# Nanobody design against a Rab-GAP TBC domain-containing protein

The target is a Rab-GAP TBC domain-containing protein from Rhodosorus marinus.

Target sequence: MGDFYVMKMSQVRVYLNVHSYLLQAEIPDVYYHFKRHKVNPDLYMVNWVMSLFSKTTPLELTCRLWDVLLLDGDVGIFRIALGLIKHIAKVFTRCNQDECLHLLTKYPMYENNDEVIASVRSVSLSKRKFNKVVSKCKSEMRKGETVS

Starting nanobody, numbered sequentially along the chain: QVQLVESGGGSVQAGGSLRLSCAASGYTDSILVMGWFRQAPGKEREGVAALRIIPGETYYADSVKGRFTVSLDNAKNTVYLQMNSLKPEDTALYYCAALRPPPEDYLGPEEYDYWGQGTQVTVSA

A model of the two together, with the target as the first chain:
Amino acid sequence: MGDFYVMKMSQVRVYLNVHSYLLQAEIPDVYYHFKRHKVNPDLYMVNWVMSLFSKTTPLELTCRLWDVLLLDGDVGIFRIALGLIKHIAKVFTRCNQDECLHLLTKYPMYENNDEVIASVRSVSLSKRKFNKVVSKCKSEMRKGETVS
Amino acid sequence: QVQLVESGGGSVQAGGSLRLSCAASGYTDSILVMGWFRQAPGKEREGVAALRIIPGETYYADSVKGRFTVSLDNAKNTVYLQMNSLKPEDTALYYCAALRPPPEDYLGPEEYDYWGQGTQVTVSA
């Protein structure tokens, strides 16, 4: 959360890579579909984090997601992002790039937000697992960086 | 909640034309497909035409291809069905429908989530 608001380019890239890694592990069909259709995390994750999902989701759902953030902190951001995608995974895999970005920008309203929250809570992501993935992504980025 | 309201139905003689309108309101941002269906008395509801909004692909039943055209006015959230060269066989209650995910069968009525109340089209010989 704090790193996005400081907007250090290298730290933002770490968190985008963390999201990508977790997306592949949790929802591999969507991960490969987004890769194939060039739906990169930088097209949606920054806006999701900057607004705390408030510009993407309807008000009632946003308020319930904020309860998750209060309990989970930074891990909660990633759990929510994965849960929102997971809930409509079958829709994404039938969509082209523009349709995917439309849904990621204007998350579909559902009659029962309980199902969306259940999807968020179903994401298997502990603080320990999150920290391991962060460390892995930082290490991989350092191998690819050129010191000038 | 999505609400669909059809209009433009009526009676015409064979060979005539009608344009149906379907106004969509409510939570329409998630709608990716709009369709037109019809049901004659004693028959099952059948797909007539459909529009995949992005990138604007259209689909038609063989029985109406070349005679019917589906289109969208994004500014009014309104889908149209232009029906030309109407035949008595086209007499039916016409429904507008909307769907969130793109389907495998664009003309399959079981794929669609939201439905209008229908507008009657009657084509006399």

All structures and outcomes here are computed predictions, and none has been tested in the laboratory.

## Trial 1

Problem: What happens when the nanobody's Leu32, in CDR1, is changed to Ile?

Solution: The variant is expected to be a weaker binder than the starting design, which remains the reference. Leu32 rests against the target's Glu99, while the Ile variant cannot be placed reliably. Isoleucine is just as hydrophobic but branches closer to the backbone, which suggests that shape matters here.

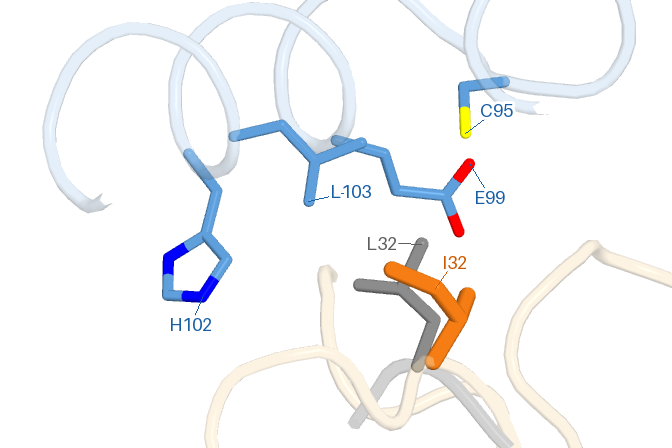
Leu32 to Ile, with the old side chain in gray, the new one in orange, and target residues Cys95, Glu99, His102 and Leu103 in blue. Each close-up shows one of several predicted models, with close polar atoms joined by dashes; the text goes by what most predictions agree on, which may be fewer bonds.

## Trial 2

Problem: How does the nanobody fare with Arg52 to Lys in CDR2 together with Pro102 to Arg in CDR3?

Solution: The pair is predicted to impair binding and is dropped. In the reference, Arg52 forms a salt bridge with the target's Glu99, and Pro102 both packs against the target's Arg94 and hydrogen-bonds to it through its backbone. The variant's position is uncertain, and neither mutation can be blamed alone.

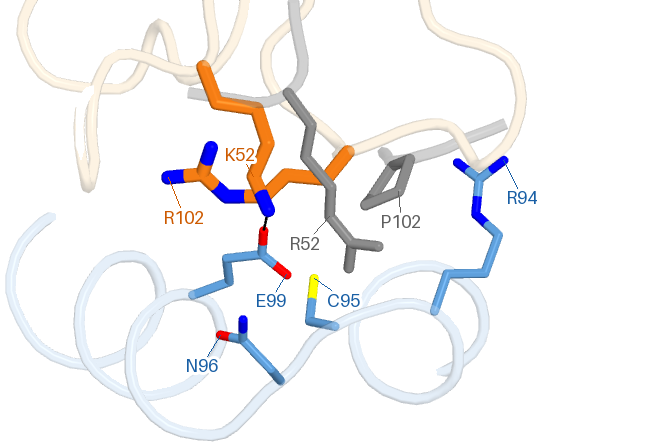
Arg52 to Lys and Pro102 to Arg, with target residues Arg94, Cys95, Asn96 and Glu99.

## Trial 3

Problem: What is the effect of Leu32 to Lys in CDR1?

Solution: This design ranks lower, so Leu32 stays. Leucine lies against the target's Glu99, with which a lysine could in principle pair, but no dependable complex emerges. A complementary charge apparently cannot replace the fit of leucine.

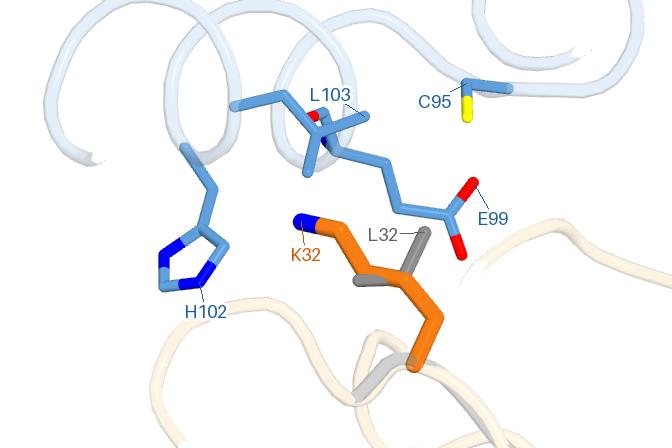
Leu32 to Lys, laid onto the reference pose, with target residues Cys95, Glu99, His102 and Leu103.

## Trial 4

Problem: What does Pro102 to Asp do in CDR3?

Solution: Binding is predicted to be impaired, and the reference is unchanged. Aspartate offers a charge opposite to the target's Arg94, which Pro102 contacts, yet the variant has no well-defined placement. The proline ring may be needed to pack there and hold the loop in shape.

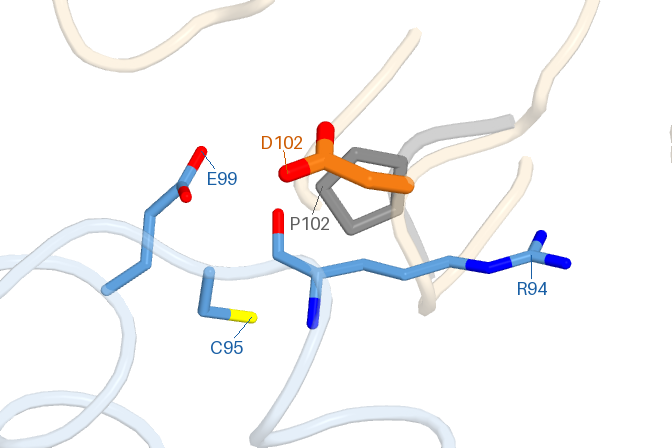
Pro102 to Asp, laid onto the reference pose, with target residues Arg94, Cys95 and Glu99.

## Trial 5

Problem: How does Arg52 to Phe in CDR2 compare with the reference?

Solution: A weaker binder is expected, and Arg52 is retained. Phenylalanine is uncharged and cannot reproduce the salt bridge to the target's Glu99. That loss plausibly explains why the variant is not docked with any certainty.

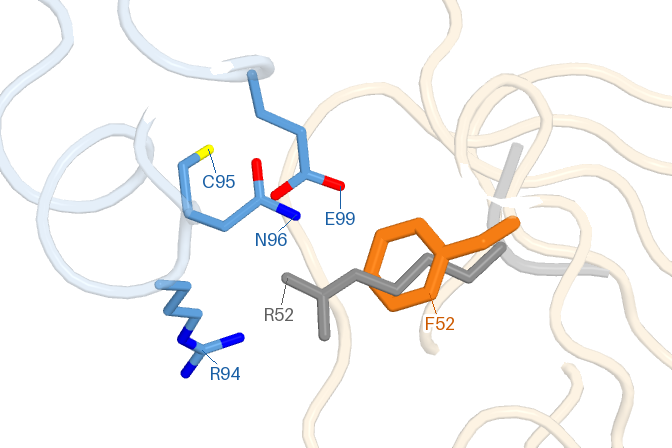
Arg52 to Phe, laid onto the reference pose, with target residues Arg94, Cys95, Asn96 and Glu99.

## Trial 6

Problem: What follows from Asp29 to Glu in CDR1?

Solution: The variant ranks lower and is set aside. Asp29 hydrogen-bonds through its backbone to the target's His102, whereas the Glu variant lacks a trustworthy pose. The charge is the same, so the extra length or flexibility may be the difficulty.

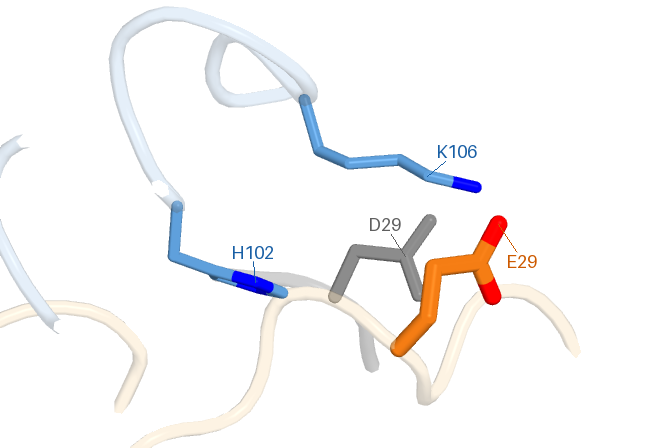
Asp29 to Glu, with target residues His102 and Lys106.

## Trial 7

Problem: What comes of Pro101 to Thr in CDR3?

Solution: This variant is expected to be a much stronger binder and becomes the reference. Pro101 only grazes the target's Val91, while Thr101 packs against both Val91 and Arg94 on a target helix. Its small, branched side chain probably suits valine and the nonpolar stem of arginine, and removing the ring may also let the loop settle closer.

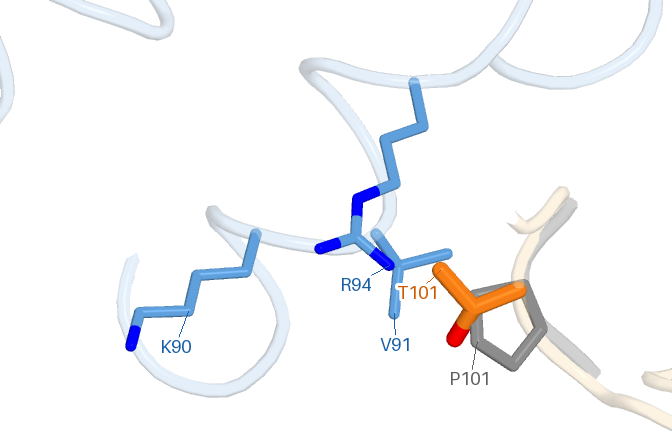
Pro101 to Thr, with target residues Lys90, Val91 and Arg94.

## Trial 8

Problem: With Thr101 in place, how does Asp29 to Asn in CDR1 fare?

Solution: The mutation is predicted to improve binding and is carried forward. In the reference, Asp29 packs against the target's Lys106 and forms a salt bridge with it. Asn29 gives this up but hydrogen-bonds to the backbone of the target's Lys106 and Tyr107, while keeping its own backbone bond to His102. An amide can donate hydrogen bonds as a carboxylate cannot, which likely suits this target loop.

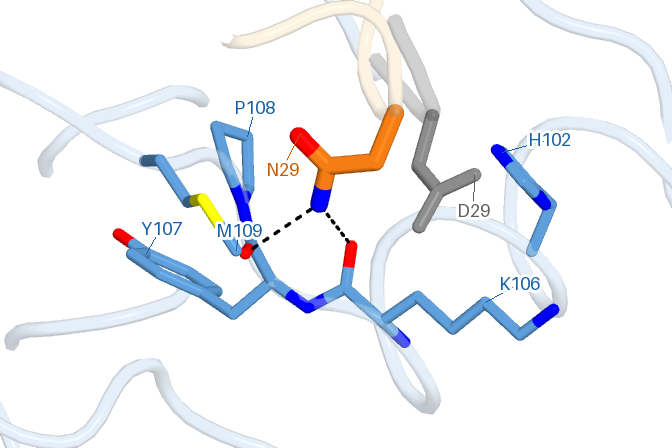
Asp29 to Asn, with target residues His102, Lys106, Tyr107, Pro108 and Met109.

## Trial 9

Problem: What is the result of Ser30 to Gly in CDR1?

Solution: The design ranks higher and is the new reference. Ser30 packs against the target's Pro108, whereas Gly30 only brushes Pro108 and Leu103, so the benefit seems to lie with its neighbors. The nanobody's Tyr27 now packs against the target's Tyr110, and Asn29 lies against the target's Met109, forming a backbone-to-backbone hydrogen bond with it.

In exchange, Asn29 loses its bonds to the target's His102 and Lys106, and Pro102 loses its bond to the target's Arg94. Glycine's small size and backbone freedom may permit this rearrangement.

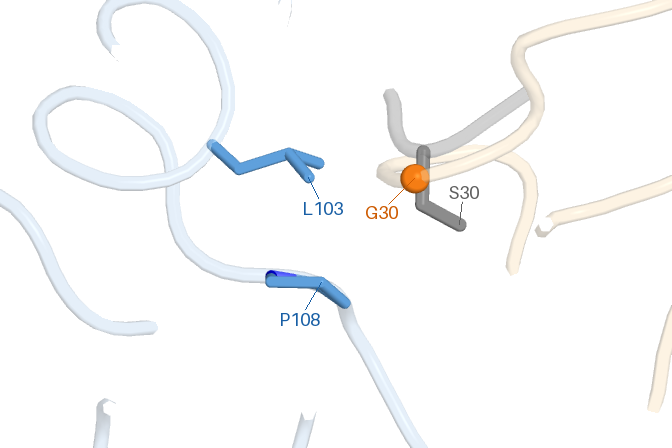
Ser30 to Gly, with target residues Leu103 and Pro108.

## Trial 10

Problem: How does the nanobody respond to Pro102 to Ser in CDR3?

Solution: Predicted binding is severely impaired, so Pro102 stays. In the reference it packs against the target's Arg94 and Cys95, but the Ser variant has no reliable position. As with aspartate, the likely loss is the ring's rigidity and nonpolar surface.

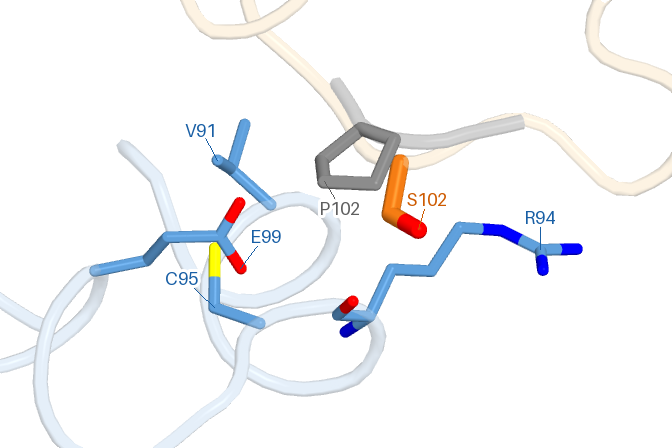
Pro102 to Ser, laid onto the reference pose, with target residues Val91, Arg94, Cys95 and Glu99.

## Trial 11

Problem: What happens with Gly26 to Lys in CDR1 plus Pro55 to Ala in CDR2?

Solution: A stronger binder is expected, and both mutations join the reference. Position 26 has no lasting contact with the target before or after. Pro55 skims the target's Asn96, and Ala55 skims both Asn96 and Glu99. Elsewhere, the nanobody's Pro102 regains its backbone hydrogen bond to the target's Arg94, while Ile54 loses its own to the target's Asn96. These shifts do not clearly explain the gain, and neither mutation can be credited alone.

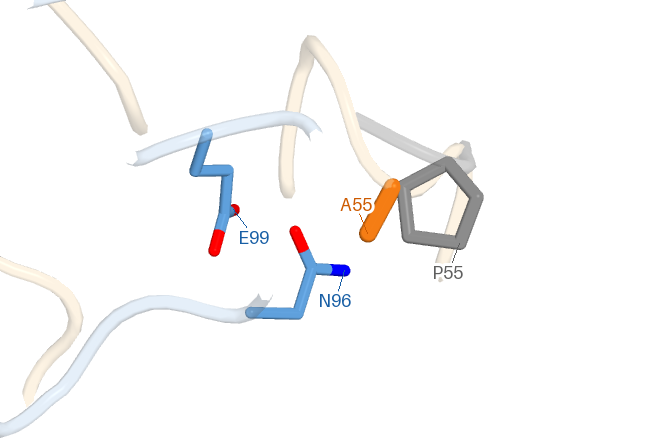
Pro55 to Ala, with target residues Asn96 and Glu99.

## Trial 12

Problem: What is the combined effect of Asn29 to Phe in CDR1 and Arg52 to Lys in CDR2?

Solution: The variant ranks far lower, and neither mutation is kept. Phe29 preserves the packing of Asn29 against the target's Lys106, Pro108 and Met109, along with the backbone bond to Met109. Lys52 retains the salt bridge to the target's Glu99 but lacks the hydrogen bond that Arg52 now makes to the backbone of the target's Arg94. Arginine's broad guanidinium group may serve both partners better, although the bulk of Phe29 could also be responsible.

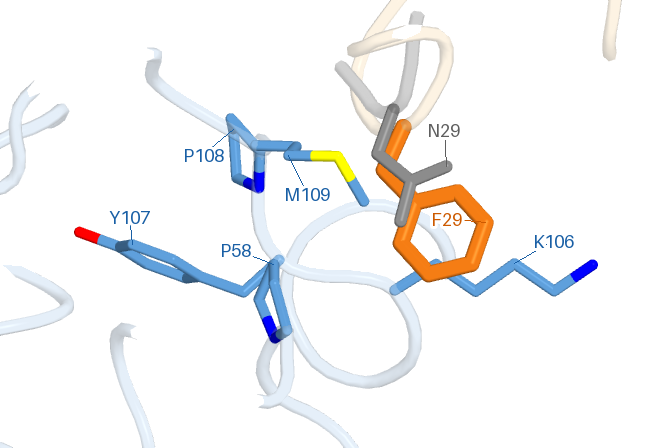
Asn29 to Phe, with target residues Pro58, Lys106, Tyr107, Pro108 and Met109.

## Trial 13

Problem: Where does Arg52 to Tyr in CDR2 leave the design?

Solution: It is expected to be a much weaker binder, and the reference stands. Arg52 engages both the target's Glu99 and the backbone of its Arg94, while the Tyr variant yields no convincing complex. Tyrosine can donate a hydrogen bond, but like phenylalanine it lacks the positive charge this site appears to need.

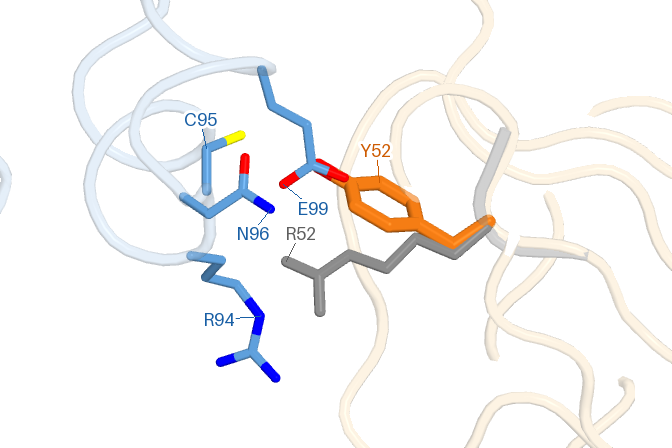
Arg52 to Tyr, laid onto the reference pose, with target residues Arg94, Cys95, Asn96 and Glu99.

## Trial 14

Problem: What does Gly30 to Gln do in CDR1?

Solution: The mutation is predicted to impair binding, so Gly30 remains. Where glycine makes only light contact, Gln30 packs against the target's Pro108 and hydrogen-bonds to the backbone of Met109. However, the nanobody's Asn29 loses its packing and backbone bond with Met109, returning to bonds with the target's His102, Lys106 and Tyr107. Leu32 also comes away from the target's Leu103. Like serine, glutamine seems to hold CDR1 in a less favorable arrangement than glycine does.

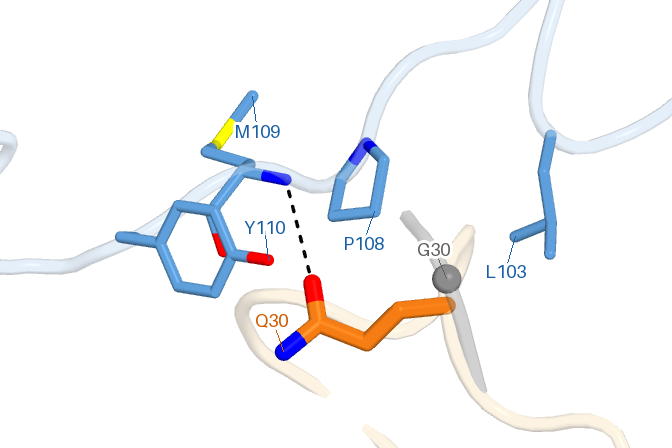
Gly30 to Gln, with target residues Leu103, Pro108, Met109 and Tyr110.

## Trial 15

Problem: How does Leu32 to Phe in CDR1 affect the design?

Solution: It ranks far lower and is discarded. In the reference, Leu32 packs against the target's Leu103. Phe32 keeps that contact and also reaches the target's Cys95 and Glu99, so the contacts alone do not explain the drop. The rigid ring may crowd a space that fits leucine.

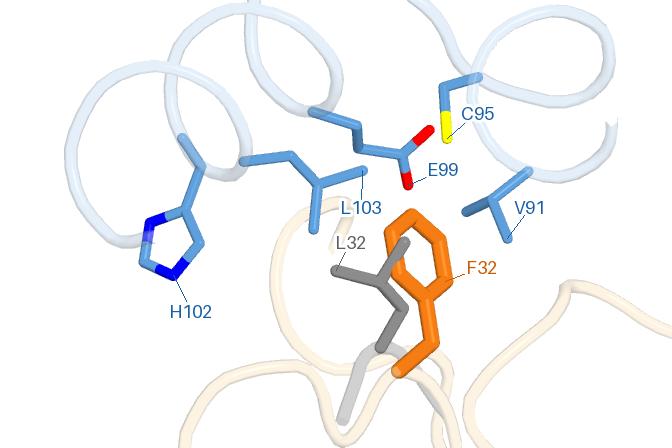
Leu32 to Phe, with target residues Val91, Cys95, Glu99, His102 and Leu103.

## The resulting design

The best design overall is the one from trial 11, carrying Gly26 to Lys, Asp29 to Asn, Ser30 to Gly, Pro55 to Ala and Pro101 to Thr. It is expected to be a much stronger binder than the starting nanobody, and its interface is predicted with confidence.

Final sequence: QVQLVESGGGSVQAGGSLRLSCAASKYTNGILVMGWFRQAPGKEREGVAALRIIAGETYYADSVKGRFTVSLDNAKNTVYLQMNSLKPEDTALYYCAALRTPPEDYLGPEEYDYWGQGTQVTVSA

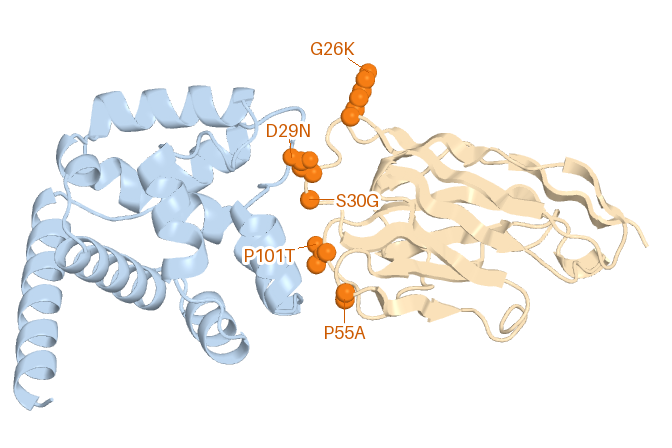
The whole final complex, with the target in pale blue, the nanobody in pale orange, and the side chains that differ from the start as orange spheres.

## What this target wants from a binder

In CDR3, the predictions favor Thr101 against the target's Val91 and Arg94, followed by Pro102 against its Arg94 and Cys95. Threonine gives the one large gain, while replacing Pro102 with aspartate or serine is unfavorable.

In CDR2, they favor Arg52, which pairs with the target's Glu99 and bonds to the backbone of its Arg94. Aromatic replacements fare poorly, and lysine appears only in lower-ranked double mutants. The nanobody's Ile54 adds packing against the target's Asp98, Glu99 and His102.

In CDR1, they favor a compact, neutral Asn29 along the target's Lys106, Pro108 and Met109, no side chain at position 30, and Leu32 against the target's Leu103. Acidic residues at 29, serine or glutamine at 30, and isoleucine, lysine or phenylalanine at 32 are best avoided.

The nanobody's Gln1, Tyr27 and Arg100 complete the modelled interface along the target's loop from Met109 to Glu111, though none is varied here. Lys26 and Ala55 are supported only as a pair. Overall, the predictions favor side chains that fit and let their neighbors settle, and they do not reliably reward added bulk or an opposite charge.